# Reading an antibody interface with TabA, mutant by mutant

The starting design is an antibody Fv that finds no well-defined position on its target, the bacterial toxin-antitoxin biofilm protein TabA. Every structure and binding verdict here is computed from a model, not measured.

Target sequence: MNITSLKTKFPKVYKLIAETDVKALLNGRHDLHDGAYVNVETYITQKRTERRFEAHKKFVDVQMILSGTEIIIVRPVEELKNTVSTPYCADKDIEFYTAPNGGKEHLLKENDALVLFPNEAHMPCVAVEAPQQVHKAVFKLPIEFFA

Starting design: VH: QVQLQQSGADLVRPGASVKLSCTASGFNFTFILRHWVKQRPEQGLEWIGRIKPGSGSTKYAPKFQDKATLTADTSSNTAYLQLSSLTSEDTAVYYCGRMFDDGSWGQGTTLTVSS VL: DIVMTQSQKLMSTSVGDRVSITCKASQIVGIDVAWYQQKPGQSPKPLIYLAKNRETGVPDRFTGSGSGTDFTLTINNVQSDDLADYFCLQDHSSSYTFGAGTKLELK

The two are predicted to dock like this:
């Protein structure tokens, strides 16, 4: 789901994101309200073969590219249940899967965003052509915000 | 919970400048936009502009482009509205706030410009 | 600037009535309209955002509707506590503008 769709489907979430100046945030975790937070990161993208799928149970991700370009590959968690490589860690709210193929590729450039629900496993940080630096904000929004 | 405390009422002469303040109490004030609004008793509400406190980025309504200057000091969690070349038209109540979602607006600052 | 027109400056009503306050934008603003309530001596209080969504704590008797250029705030079963000034706001453009307001009073 793209950010524009949030405006009509989840308007409270849209307004929170629209009123947050993510480009002013230093790298690291920044708490918002009611358990929501933003992680700001800078990293070098990698080949698909070097990445794993991940999914979350407690939070919805809104991943926003602040600079650079990356591919995020998305597929249903249901398709990955026999590929778990790191079991769910409640403290970090994450499960990892190793799957060499499948999924829908999303090319994200500066100012693009992607909304990722718990049933959507995603493989972020994938290089387009070659490794490049990406600066990214990830809103972590409790699933209760989407009820 | 974010709360916004505005500076007290002020009486100033025409031609002077004034700097009104708006201090947040709450966590992570720096990256939430601040909006400023002017209200005269018989002329309703006018949006002056907004500031992104972390970056200092501003936008102004055209009417206030040459009248108002918005600044912020993230170390004190305070946003400022400076008004220059004051006239009687600047006599108003000035509010700072977040325009939506959490309902946080300051209590307002009454500015009187009188000779 | 986008002009927001509230054609009624004053509306008289009775407790229990249904009241509709209108706001017309001079240009298409999509759903980028908010409604504010202001009681005497108080700061403006947000009621509705993105045309139809109630802010936290706003009673469900307040309903927003509309898109494009025509917007309505409806108050069902008016209470004495609802007597206030009501303002629409567009945040579609880079320069936000308020309507002139509608005062709601008891007959």
């Amino acid at each position: 789901m793209n950010i524009t769709s949030l405006k009509t489907k989840f308007p409270k979430v849209y307004k929170l994101i629209a009123e947050t100046d993510v480009k002013a945030l230093l790298n690291g975790r920044h708490d918002l309200h009611d358990g929501a937070y933003v992680n700001v990161e800078t990293y070098i993208t990698q080949k698909r073969t070097e990445r794993r799928f991940e999914a979350h149970k407690k939070f919805v991700d809104v991943q926003m590219i602040l600079s650079g370009t990356e591919i995020i590959i998305v597929r249903p968690v249901e398709e990955l249940k026999n590929t778990v490589s790191t079991p769910y860690c409640a403290d970090k709210d994450i499960e990892f899967y190793t799957a060499p193929n499948g999924g829908k590729e999303h090319l994200l450039k500066e100012n693009d965003a992607l909304v990722l629900f718990p049933n959507e496993a995603h493989m972020p940080c994938v290089a387009v052509e070659a490794p490049q630096q990406v600066h990214k904000a990830v809103f972590k929004l409790p699933i209760e915000f989407f009820a | 919970q974010v709360q916004l405390q505005q500076s007290g009422a002020d009486l100033v002469r025409p031609g002077a400048s004034v700097k009104l303040s708006c201090t947040a109490s709450g966590f992570n004030f720096t990256f939430i936009l601040r909006h400023w609004v002017k209200q005269r008793p018989e002329q309703g509400l006018e949006w002056i502009g907004r500031i992104k406190p972390g970056s200092g980025s501003t936008k102004y309504a055209p009417k206030f482009q040459d009248k108002a200057t918005l600044t912020a000091d993230t170390s004190s969690n305070t946003a400022y509205l400076q008004l220059s070349s004051l006239t009687s038209e600047d006599t108003a109540v000035y509010y700072c706030g977040r325009m939506f979602d959490d309902g946080s607006w300051g209590q307002g600052t009454t500015l009187t410009v009188s000779s | 600037d986008i002009v927001m027109t509230q054609s009624q400056k004053l509306m008289s009503t009775s407790v229990g009535d249904r009241v509709s306050i209108t706001c017309k934008a001079s240009q298409i603003v999509g759903i980028d309209v908010a409604w504010y309530q202001q009681k005497p001596g108080q700061s403006p209080k947000p009621l509705i955002y993105l045309a139809k969504n109630r802010e936290t704590g706003v009673p469900d008797r307040f309903t927003g509707s509309g898109s494009g250029t025509d917007f309505t705030l409806t108050i069902n079963n008016v209470q004495s506590d609802d007597l206030a000034d009501y303002f629409c706001l567009q945040d579609h453009s880079s320069s936000y503008t308020f309507g002139a307001g509608t005062k709601l009073e008891l007959k």

Antibody residues carry H: for the heavy chain or L: for the light chain, and unprefixed residues belong to TabA. Numbering runs sequentially along each chain.

## The heavy-chain loops

With H:p.Gly54Leu + H:p.Asp101Val, predicted affinity rises, and this mutant becomes the current lead. The Fv now takes a defined position, with H:Leu54 in CDR-H2 resting against Ala24 and Leu25. Leucine can cover this small hydrophobic patch, whereas glycine has no side chain to offer. H:Val101 in CDR-H3 makes no consistent contact, but losing a charge there could also matter, so neither mutation gets sole credit.

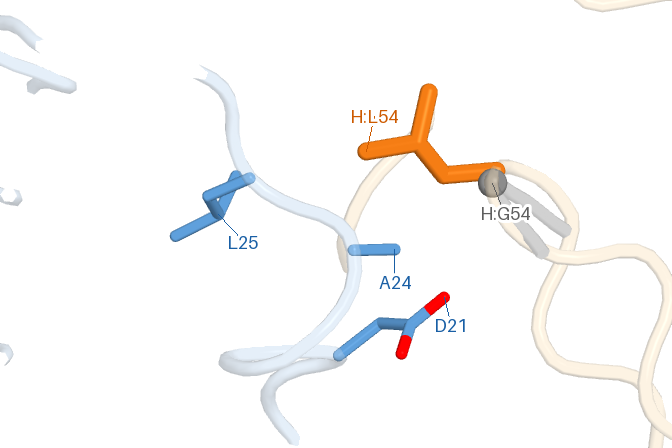
H:p.Gly54Leu, with the old residue in gray, the new one in orange, and TabA's Asp21, Ala24 and Leu25 in blue. The close-ups each come from a single predicted structure, whose polar contacts are dashed; the discussion ignores those that don't recur across predictions.

H:p.Phe29Thr + H:p.Phe31Tyr + H:p.Lys52Asn is predicted to bind far more weakly than the current lead and is dropped. In the lead's CDR-H1, H:Phe29 leans on His33, while H:Phe31 sits among Thr20, Leu25, His30 and Leu32 and shares a main-chain hydrogen bond with Asp21. H:Lys52 in CDR-H2 also lies against Asp21. The mutant cannot be placed reliably. Adding a hydroxyl to a partly nonpolar site and removing a positive charge beside an aspartate are both plausible costs.

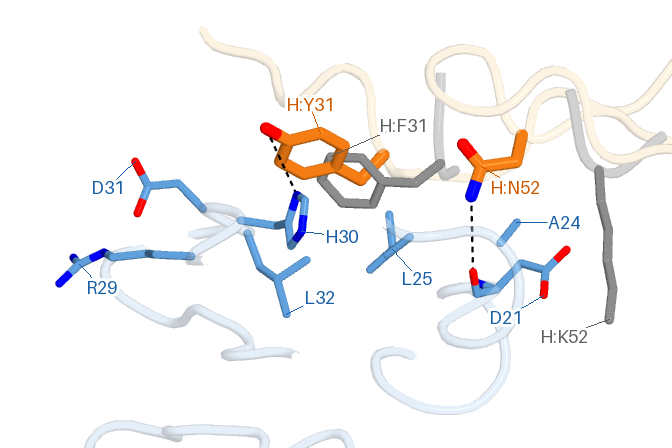
H:p.Phe31Tyr + H:p.Lys52Asn, with TabA residues including Asp21, Leu25, His30 and Leu32.

H:p.Lys52Arg + H:p.Phe100Glu underperforms badly in silico, so the lead stands. The original lysine meets Asp21, and H:Phe100 in CDR-H3 lies across Lys15 and Glu19. After the changes, no dependable binding mode remains. Arginine keeps the positive charge, while glutamate replaces a ring with an acid near both a basic and an acidic residue. Without a trustworthy structure, the contacts cannot explain the loss.

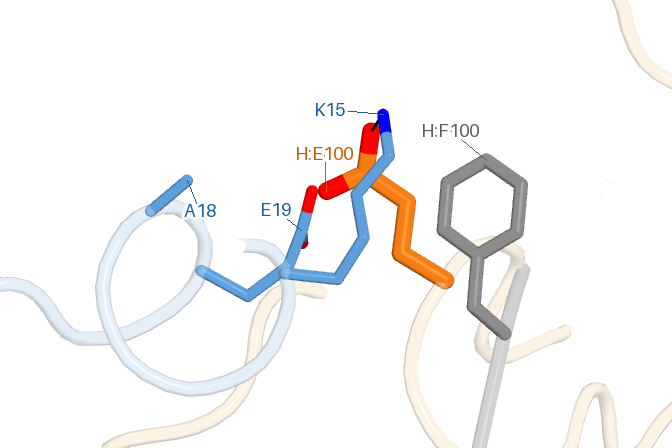
H:p.Phe100Glu beside TabA's Lys15, Ala18 and Glu19.

## Both chains along the Lys15 helix

Predicted affinity falls with H:p.Phe27Ser + H:p.Phe100Leu + L:p.Tyr49Glu, which is not kept. H:Leu100 retains the contacts with Lys15 and Glu19, but H:Ser27 in CDR-H1 loses a glancing approach to Leu32 and His33. The framework residue L:Tyr49 covers Pro11, Lys12 and Lys15, whereas glutamate only grazes Lys15. An acid looks attractive near lysines, yet the ring's broad surface may be worth more. Elsewhere, H:Ile32 gains contact with Thr20, and H:Ser55 loses its backbone hydrogen bond to Asp21.

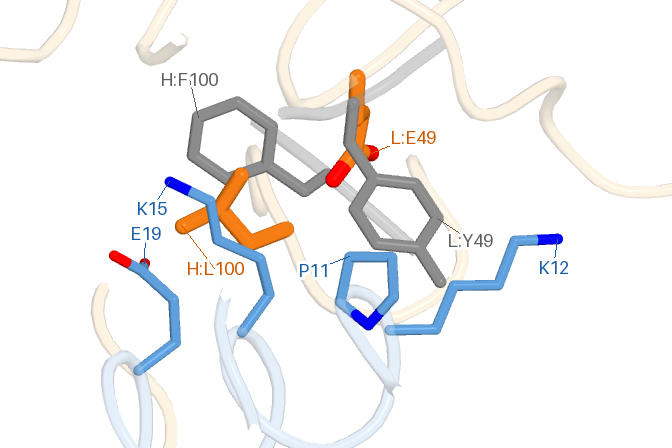
H:p.Phe100Leu + L:p.Tyr49Glu along TabA's Pro11, Lys12, Lys15 and Glu19.

The mutant H:p.Leu54Phe + L:p.Leu50Phe + L:p.Thr56Val is predicted to destabilize the complex severely and is set aside. In the lead, H:Leu54 covers Ala24 and Leu25, and L:Leu50 in CDR-L2 fits against Lys7, Pro11 and Lys15. L:Thr56, in the same loop, has no regular partner. The mutant has no settled orientation, perhaps because a rigid ring is too bulky for one or both leucine sites.

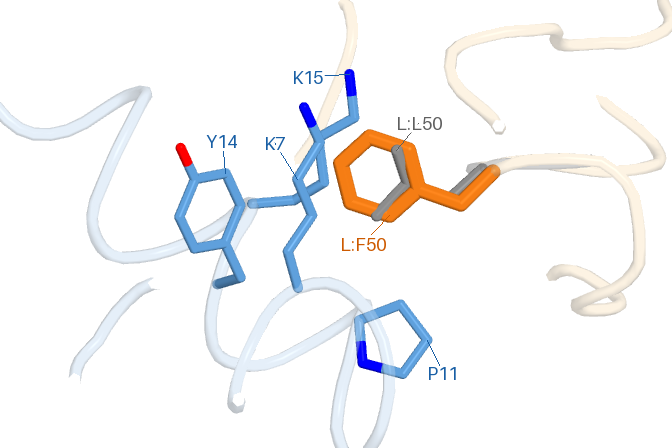
L:p.Leu50Phe near TabA's Lys7, Pro11, Tyr14 and Lys15.

H:p.Leu33Ala + H:p.Phe100Glu + L:p.Asp91Glu is predicted to bind more tightly and takes over as the current lead. H:Ala33 in CDR-H1 keeps the main-chain hydrogen bond with Glu19 but gives up leucine's packing against Glu19 and Thr20, which neighboring H:Ile32 picks up. H:Glu100 stays against Glu19, although both it and L:Tyr49 lose contact with Lys15. In CDR-L3, L:Glu91 preserves the salt bridge to Lys15 with a longer side chain.

H:p.Phe100Glu has now appeared in both a loss and a gain, so its context matters. The smaller H:Ala33 may let the loops settle differently, though nothing isolates that effect.

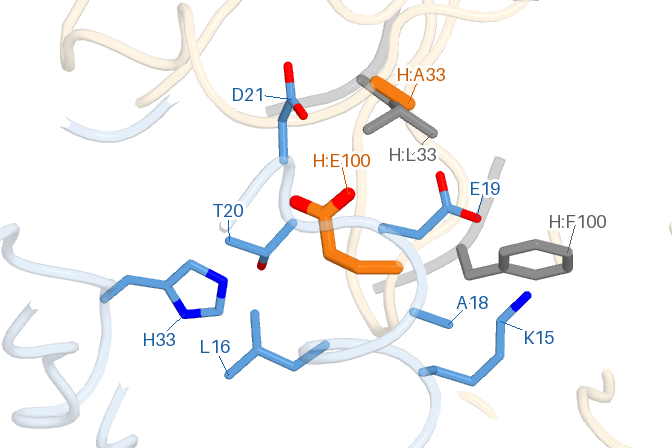
H:p.Phe100Glu + H:p.Leu33Ala, with TabA residues including Lys15, Glu19, Thr20 and His33.

Against this lead, H:p.Leu54Tyr + H:p.Val101Tyr + L:p.Tyr49Gln underperforms in silico and goes no further. H:Tyr54 still covers Ala24 and Leu25 and adds a backbone hydrogen bond to Asp21. H:Val101 by now rests on Lys12 and Lys15, and tyrosine extends that reach to Pro11. L:Gln49 exchanges the ring's contact with Pro11 and Lys12 for a hydrogen bond to Lys15. Meanwhile, H:Lys52 gains a hydrogen bond to the Ala18 backbone, and H:Ile32 leaves Glu19. The new bonds may not repay the cost of stripping water from polar groups, but the contacts show no clear cause.

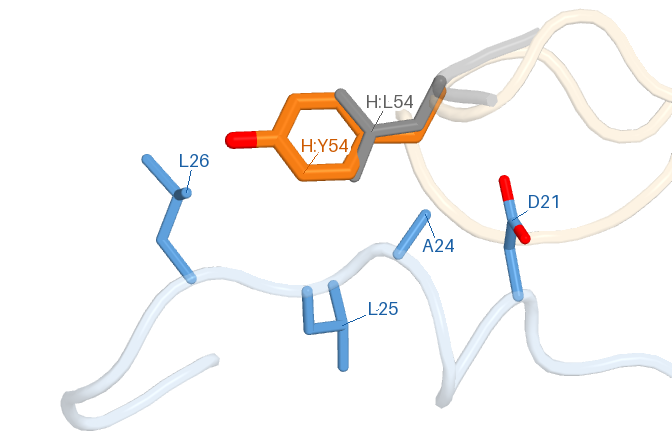
H:p.Leu54Tyr next to TabA's Asp21, Ala24, Leu25 and Leu26.

For H:p.Val101Thr + L:p.Tyr49Asn, predicted affinity falls sharply, leaving the lead unchanged. Threonine holds on to Lys12 but loses valine's contact with Lys15. Asparagine merely brushes Pro11 and Lys15, where tyrosine lies against Pro11 and Lys12, and H:Ile32 again leaves Glu19. Proline rings and lysine stems are largely hydrocarbon, which suggests why small polar residues suit this charged helix poorly here.

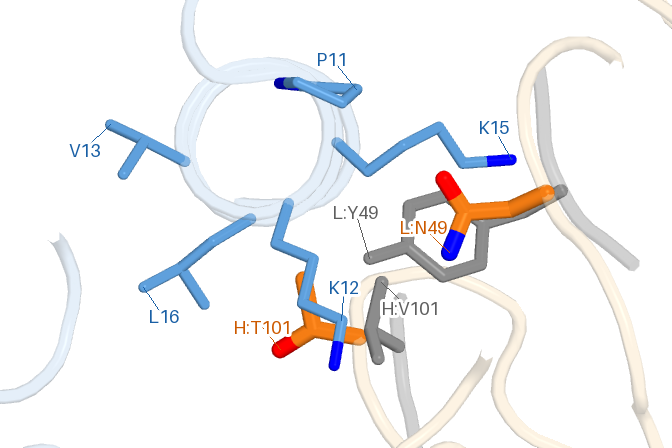
H:p.Val101Thr + L:p.Tyr49Asn facing TabA's Pro11, Lys12, Val13, Lys15 and Leu16.

H:p.Leu54Tyr + H:p.Glu100Asp is predicted to bind much more weakly and is discarded. Tyrosine keeps leucine's partners while adding packing and a backbone hydrogen bond at Asp21. H:Asp100 stays against Glu19 and gains a hydrogen bond to His33. H:Lys52 also bonds to the Ala18 backbone, and L:Tyr49 regains Lys15. However, H:Phe29 leaves His33, H:Ile32 leaves Glu19, and L:Leu50 leaves Lys7. Such scattered changes suggest a shift in the overall fit that extra hydrogen bonds do not offset.

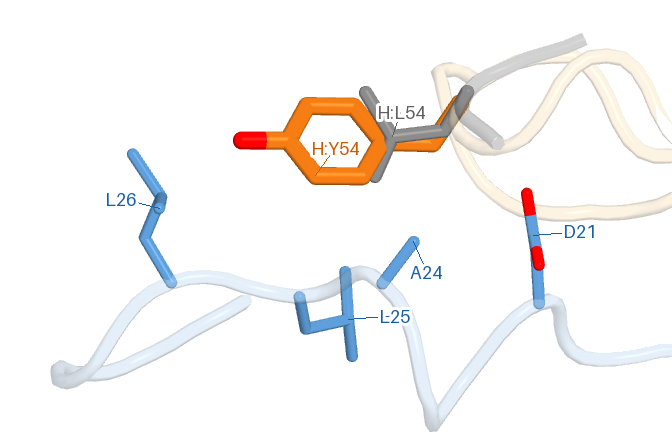
H:p.Leu54Tyr with Asp21, Ala24, Leu25 and Leu26 of TabA.

## CDR-L1, CDR-H1 and their neighbors

L:p.Ile31Leu + L:p.Asp32Gly + L:p.Tyr96Ser is predicted to destabilize the complex greatly, so the lead stays. In CDR-L1, L:Ile31 lies against Lys7 while L:Asp32 forms a salt bridge to it, and L:Tyr96 in CDR-L3 skims Glu19. The mutant no longer docks convincingly. Glycine removes the charge partner and can loosen the loop, making it a reasonable suspect among the three mutations.

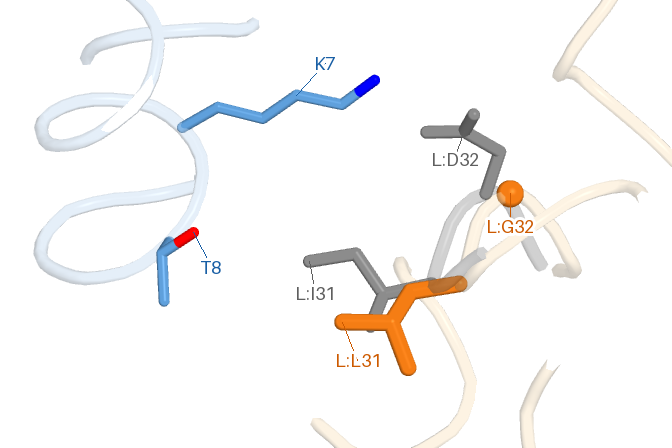
L:p.Ile31Leu + L:p.Asp32Gly beside TabA's Lys7 and Thr8.

H:p.Phe31Pro + H:p.Lys52Arg + L:p.Ser95Ala outperforms the current lead in silico and replaces it. H:Pro31 loses phenylalanine's contact with His30 but keeps Leu25, Leu32 and the main-chain hydrogen bond with Asp21. H:Arg52 remains against Asp21 and adds a hydrogen bond to the Ala18 backbone. Neither L:Ser95 nor L:Ala95 in CDR-L3 engages the target consistently. Elsewhere, H:Glu100 reaches His33, L:Tyr49 recovers Lys15, and L:Leu50 loses Lys7.

Proline may stiffen CDR-H1 in a useful shape, and arginine offers extra reach. Notice that H:Arg52 and H:Glu100, a poor pair in an earlier background, now coexist in the lead.

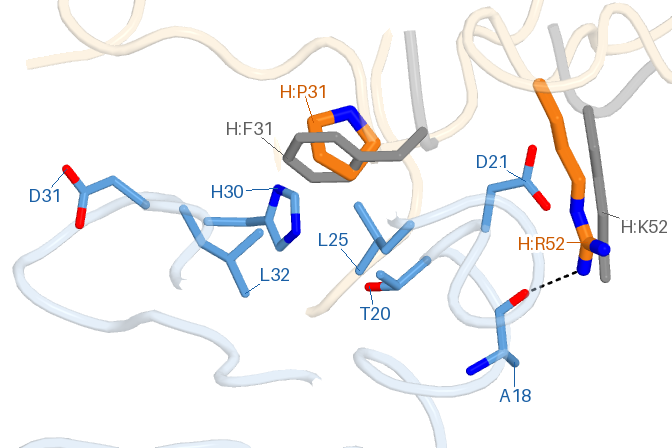
H:p.Phe31Pro + H:p.Lys52Arg, with TabA residues including Ala18, Asp21, Leu25 and Leu32.

A steep fall in predicted affinity follows H:p.Phe29Trp + H:p.Leu54Ile + L:p.Asp32Thr, and none is retained. Despite its size, tryptophan fails to keep phenylalanine's contacts with Leu32 and His33. Isoleucine, which branches closer to the backbone than leucine, reaches Ala24 but misses Leu25. L:Thr32 still touches Lys7 but cannot form aspartate's salt bridge. Any of these losses could contribute.

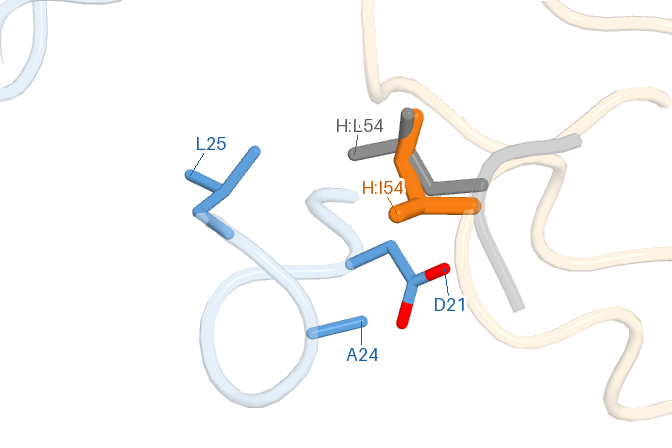
H:p.Leu54Ile near TabA's Asp21, Ala24 and Leu25.

H:p.Asn28Asp + L:p.Lys52Ser + L:p.Glu55Asp leaves predicted affinity about the same, and the lead is kept. In CDR-H1, H:Asp28 only grazes Asp31, just as asparagine does. The two CDR-L2 positions have no lasting target contact before or after, which probably explains why even changes in charge make little difference.

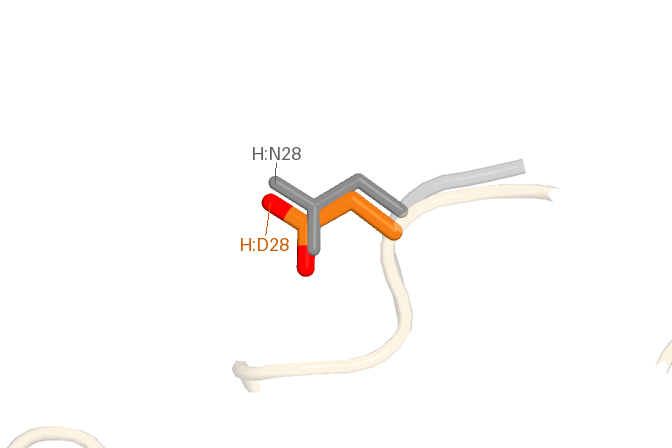
H:p.Asn28Asp, with no TabA residue close enough to draw.

H:p.Phe29Ser + L:p.Gly30Asp performs on a par with the lead in silico and is not adopted. Serine gives up the ring's contacts with Leu32 and His33, while L:Asp30 in CDR-L1 makes a faint new approach to Lys7. Either H:Phe29 contributes less than its contacts suggest, or the added acid compensates for its loss.

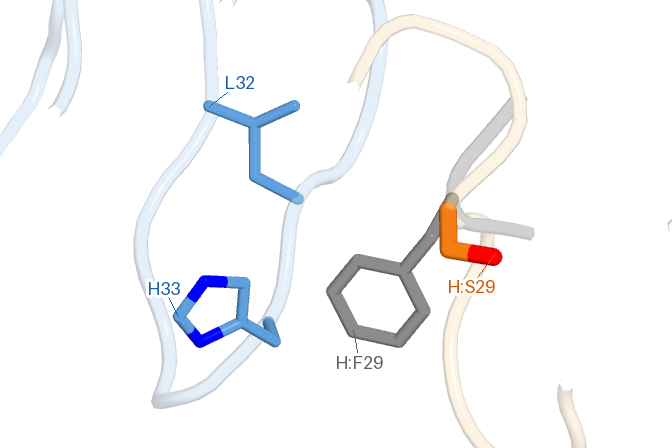
H:p.Phe29Ser opposite TabA's Leu32 and His33.

## Around Asp21 and His33

H:p.Ser55Tyr + H:p.Arg98Asn + L:p.Thr56Leu is predicted to bind far more weakly and is rejected. In the lead, H:Ser55 in CDR-H2 hydrogen-bonds to Asp21 through both backbone and side chain, H:Arg98 in CDR-H3 hydrogen-bonds to His33, and L:Thr56 now just reaches Lys12. The mutant's placement is uncertain. Tyrosine may be too large for the serine site, and asparagine too short to stand in for arginine.

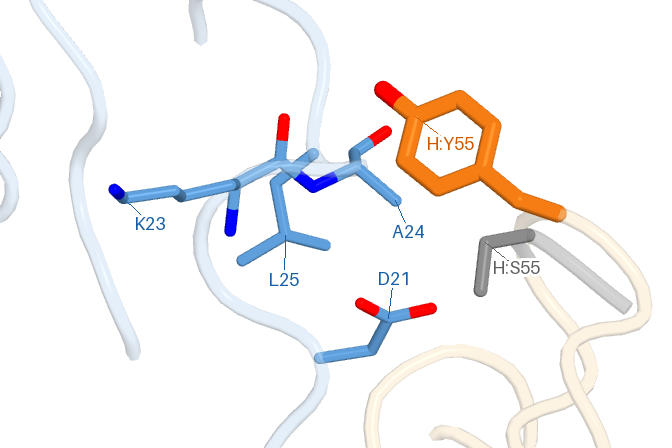
H:p.Ser55Tyr laid onto the earlier design's pose, with TabA's Asp21, Lys23, Ala24 and Leu25.

## The interface as a whole

The best design overall carries H:p.Phe31Pro + H:p.Leu33Ala + H:p.Lys52Arg + H:p.Gly54Leu + H:p.Phe100Glu + H:p.Asp101Val + L:p.Asp91Glu. It is predicted to bind far more tightly than the starting design, through a confidently modeled interface.

Final design: VH: QVQLQQSGADLVRPGASVKLSCTASGFNFTPIARHWVKQRPEQGLEWIGRIRPLSGSTKYAPKFQDKATLTADTSSNTAYLQLSSLTSEDTAVYYCGRMEVDGSWGQGTTLTVSS VL: DIVMTQSQKLMSTSVGDRVSITCKASQIVGIDVAWYQQKPGQSPKPLIYLAKNRETGVPDRFTGSGSGTDFTLTINNVQSDDLADYFCLQEHSSAYTFGAGTKLELK

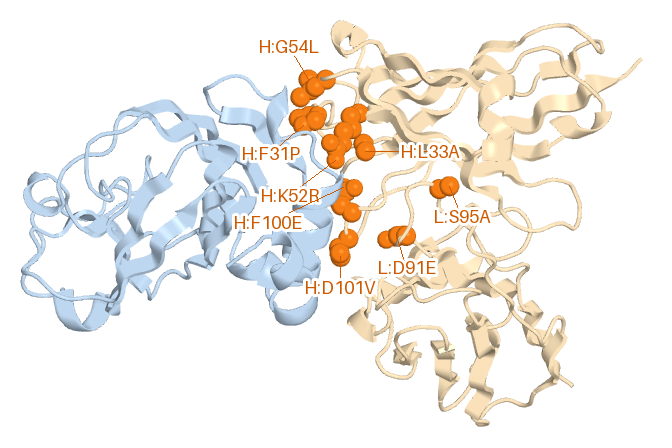
The final complex, with TabA in pale blue, the Fv in pale orange, and side chains that differ from the start as orange spheres.

Along TabA's lysine-rich stretch, the predictions favor acids for the charged tips and nonpolar surface for the stems. L:Asp32 pairs with Lys7, H:Asp102 with Lys12, and L:Glu91 with Lys15. Aromatic L:Tyr49 and aliphatic L:Leu50 and H:Val101 together cover Pro11, Lys12 and Lys15, while L:Ile31 flanks Lys7.

From Ala18 to Asp21, they favor main-chain hydrogen bonds from compact H:Pro31 and H:Ala33, supported by polar H:His35, H:Arg52 and H:Ser55. Beyond that, H:Leu54 and H:Pro31 supply hydrophobic cover for Ala24, Leu25 and Leu32, and the long H:Arg98 reaches His33. H:Glu100 lies against Leu16, Glu19 and His33, but like H:Arg52 it should be judged together with its neighbors.

Because every mutant combines mutations, the warnings are inferences. The predictions favor avoiding aromatic or beta-branched replacements for H:Leu54, nonaromatic polar replacements for L:Tyr49, and loss of the acid at L:Asp32. They leave more freedom at peripheral positions such as H:Asn28, L:Lys52 and L:Glu55, and they give no reason to sacrifice a good overall fit for extra hydrogen bonds.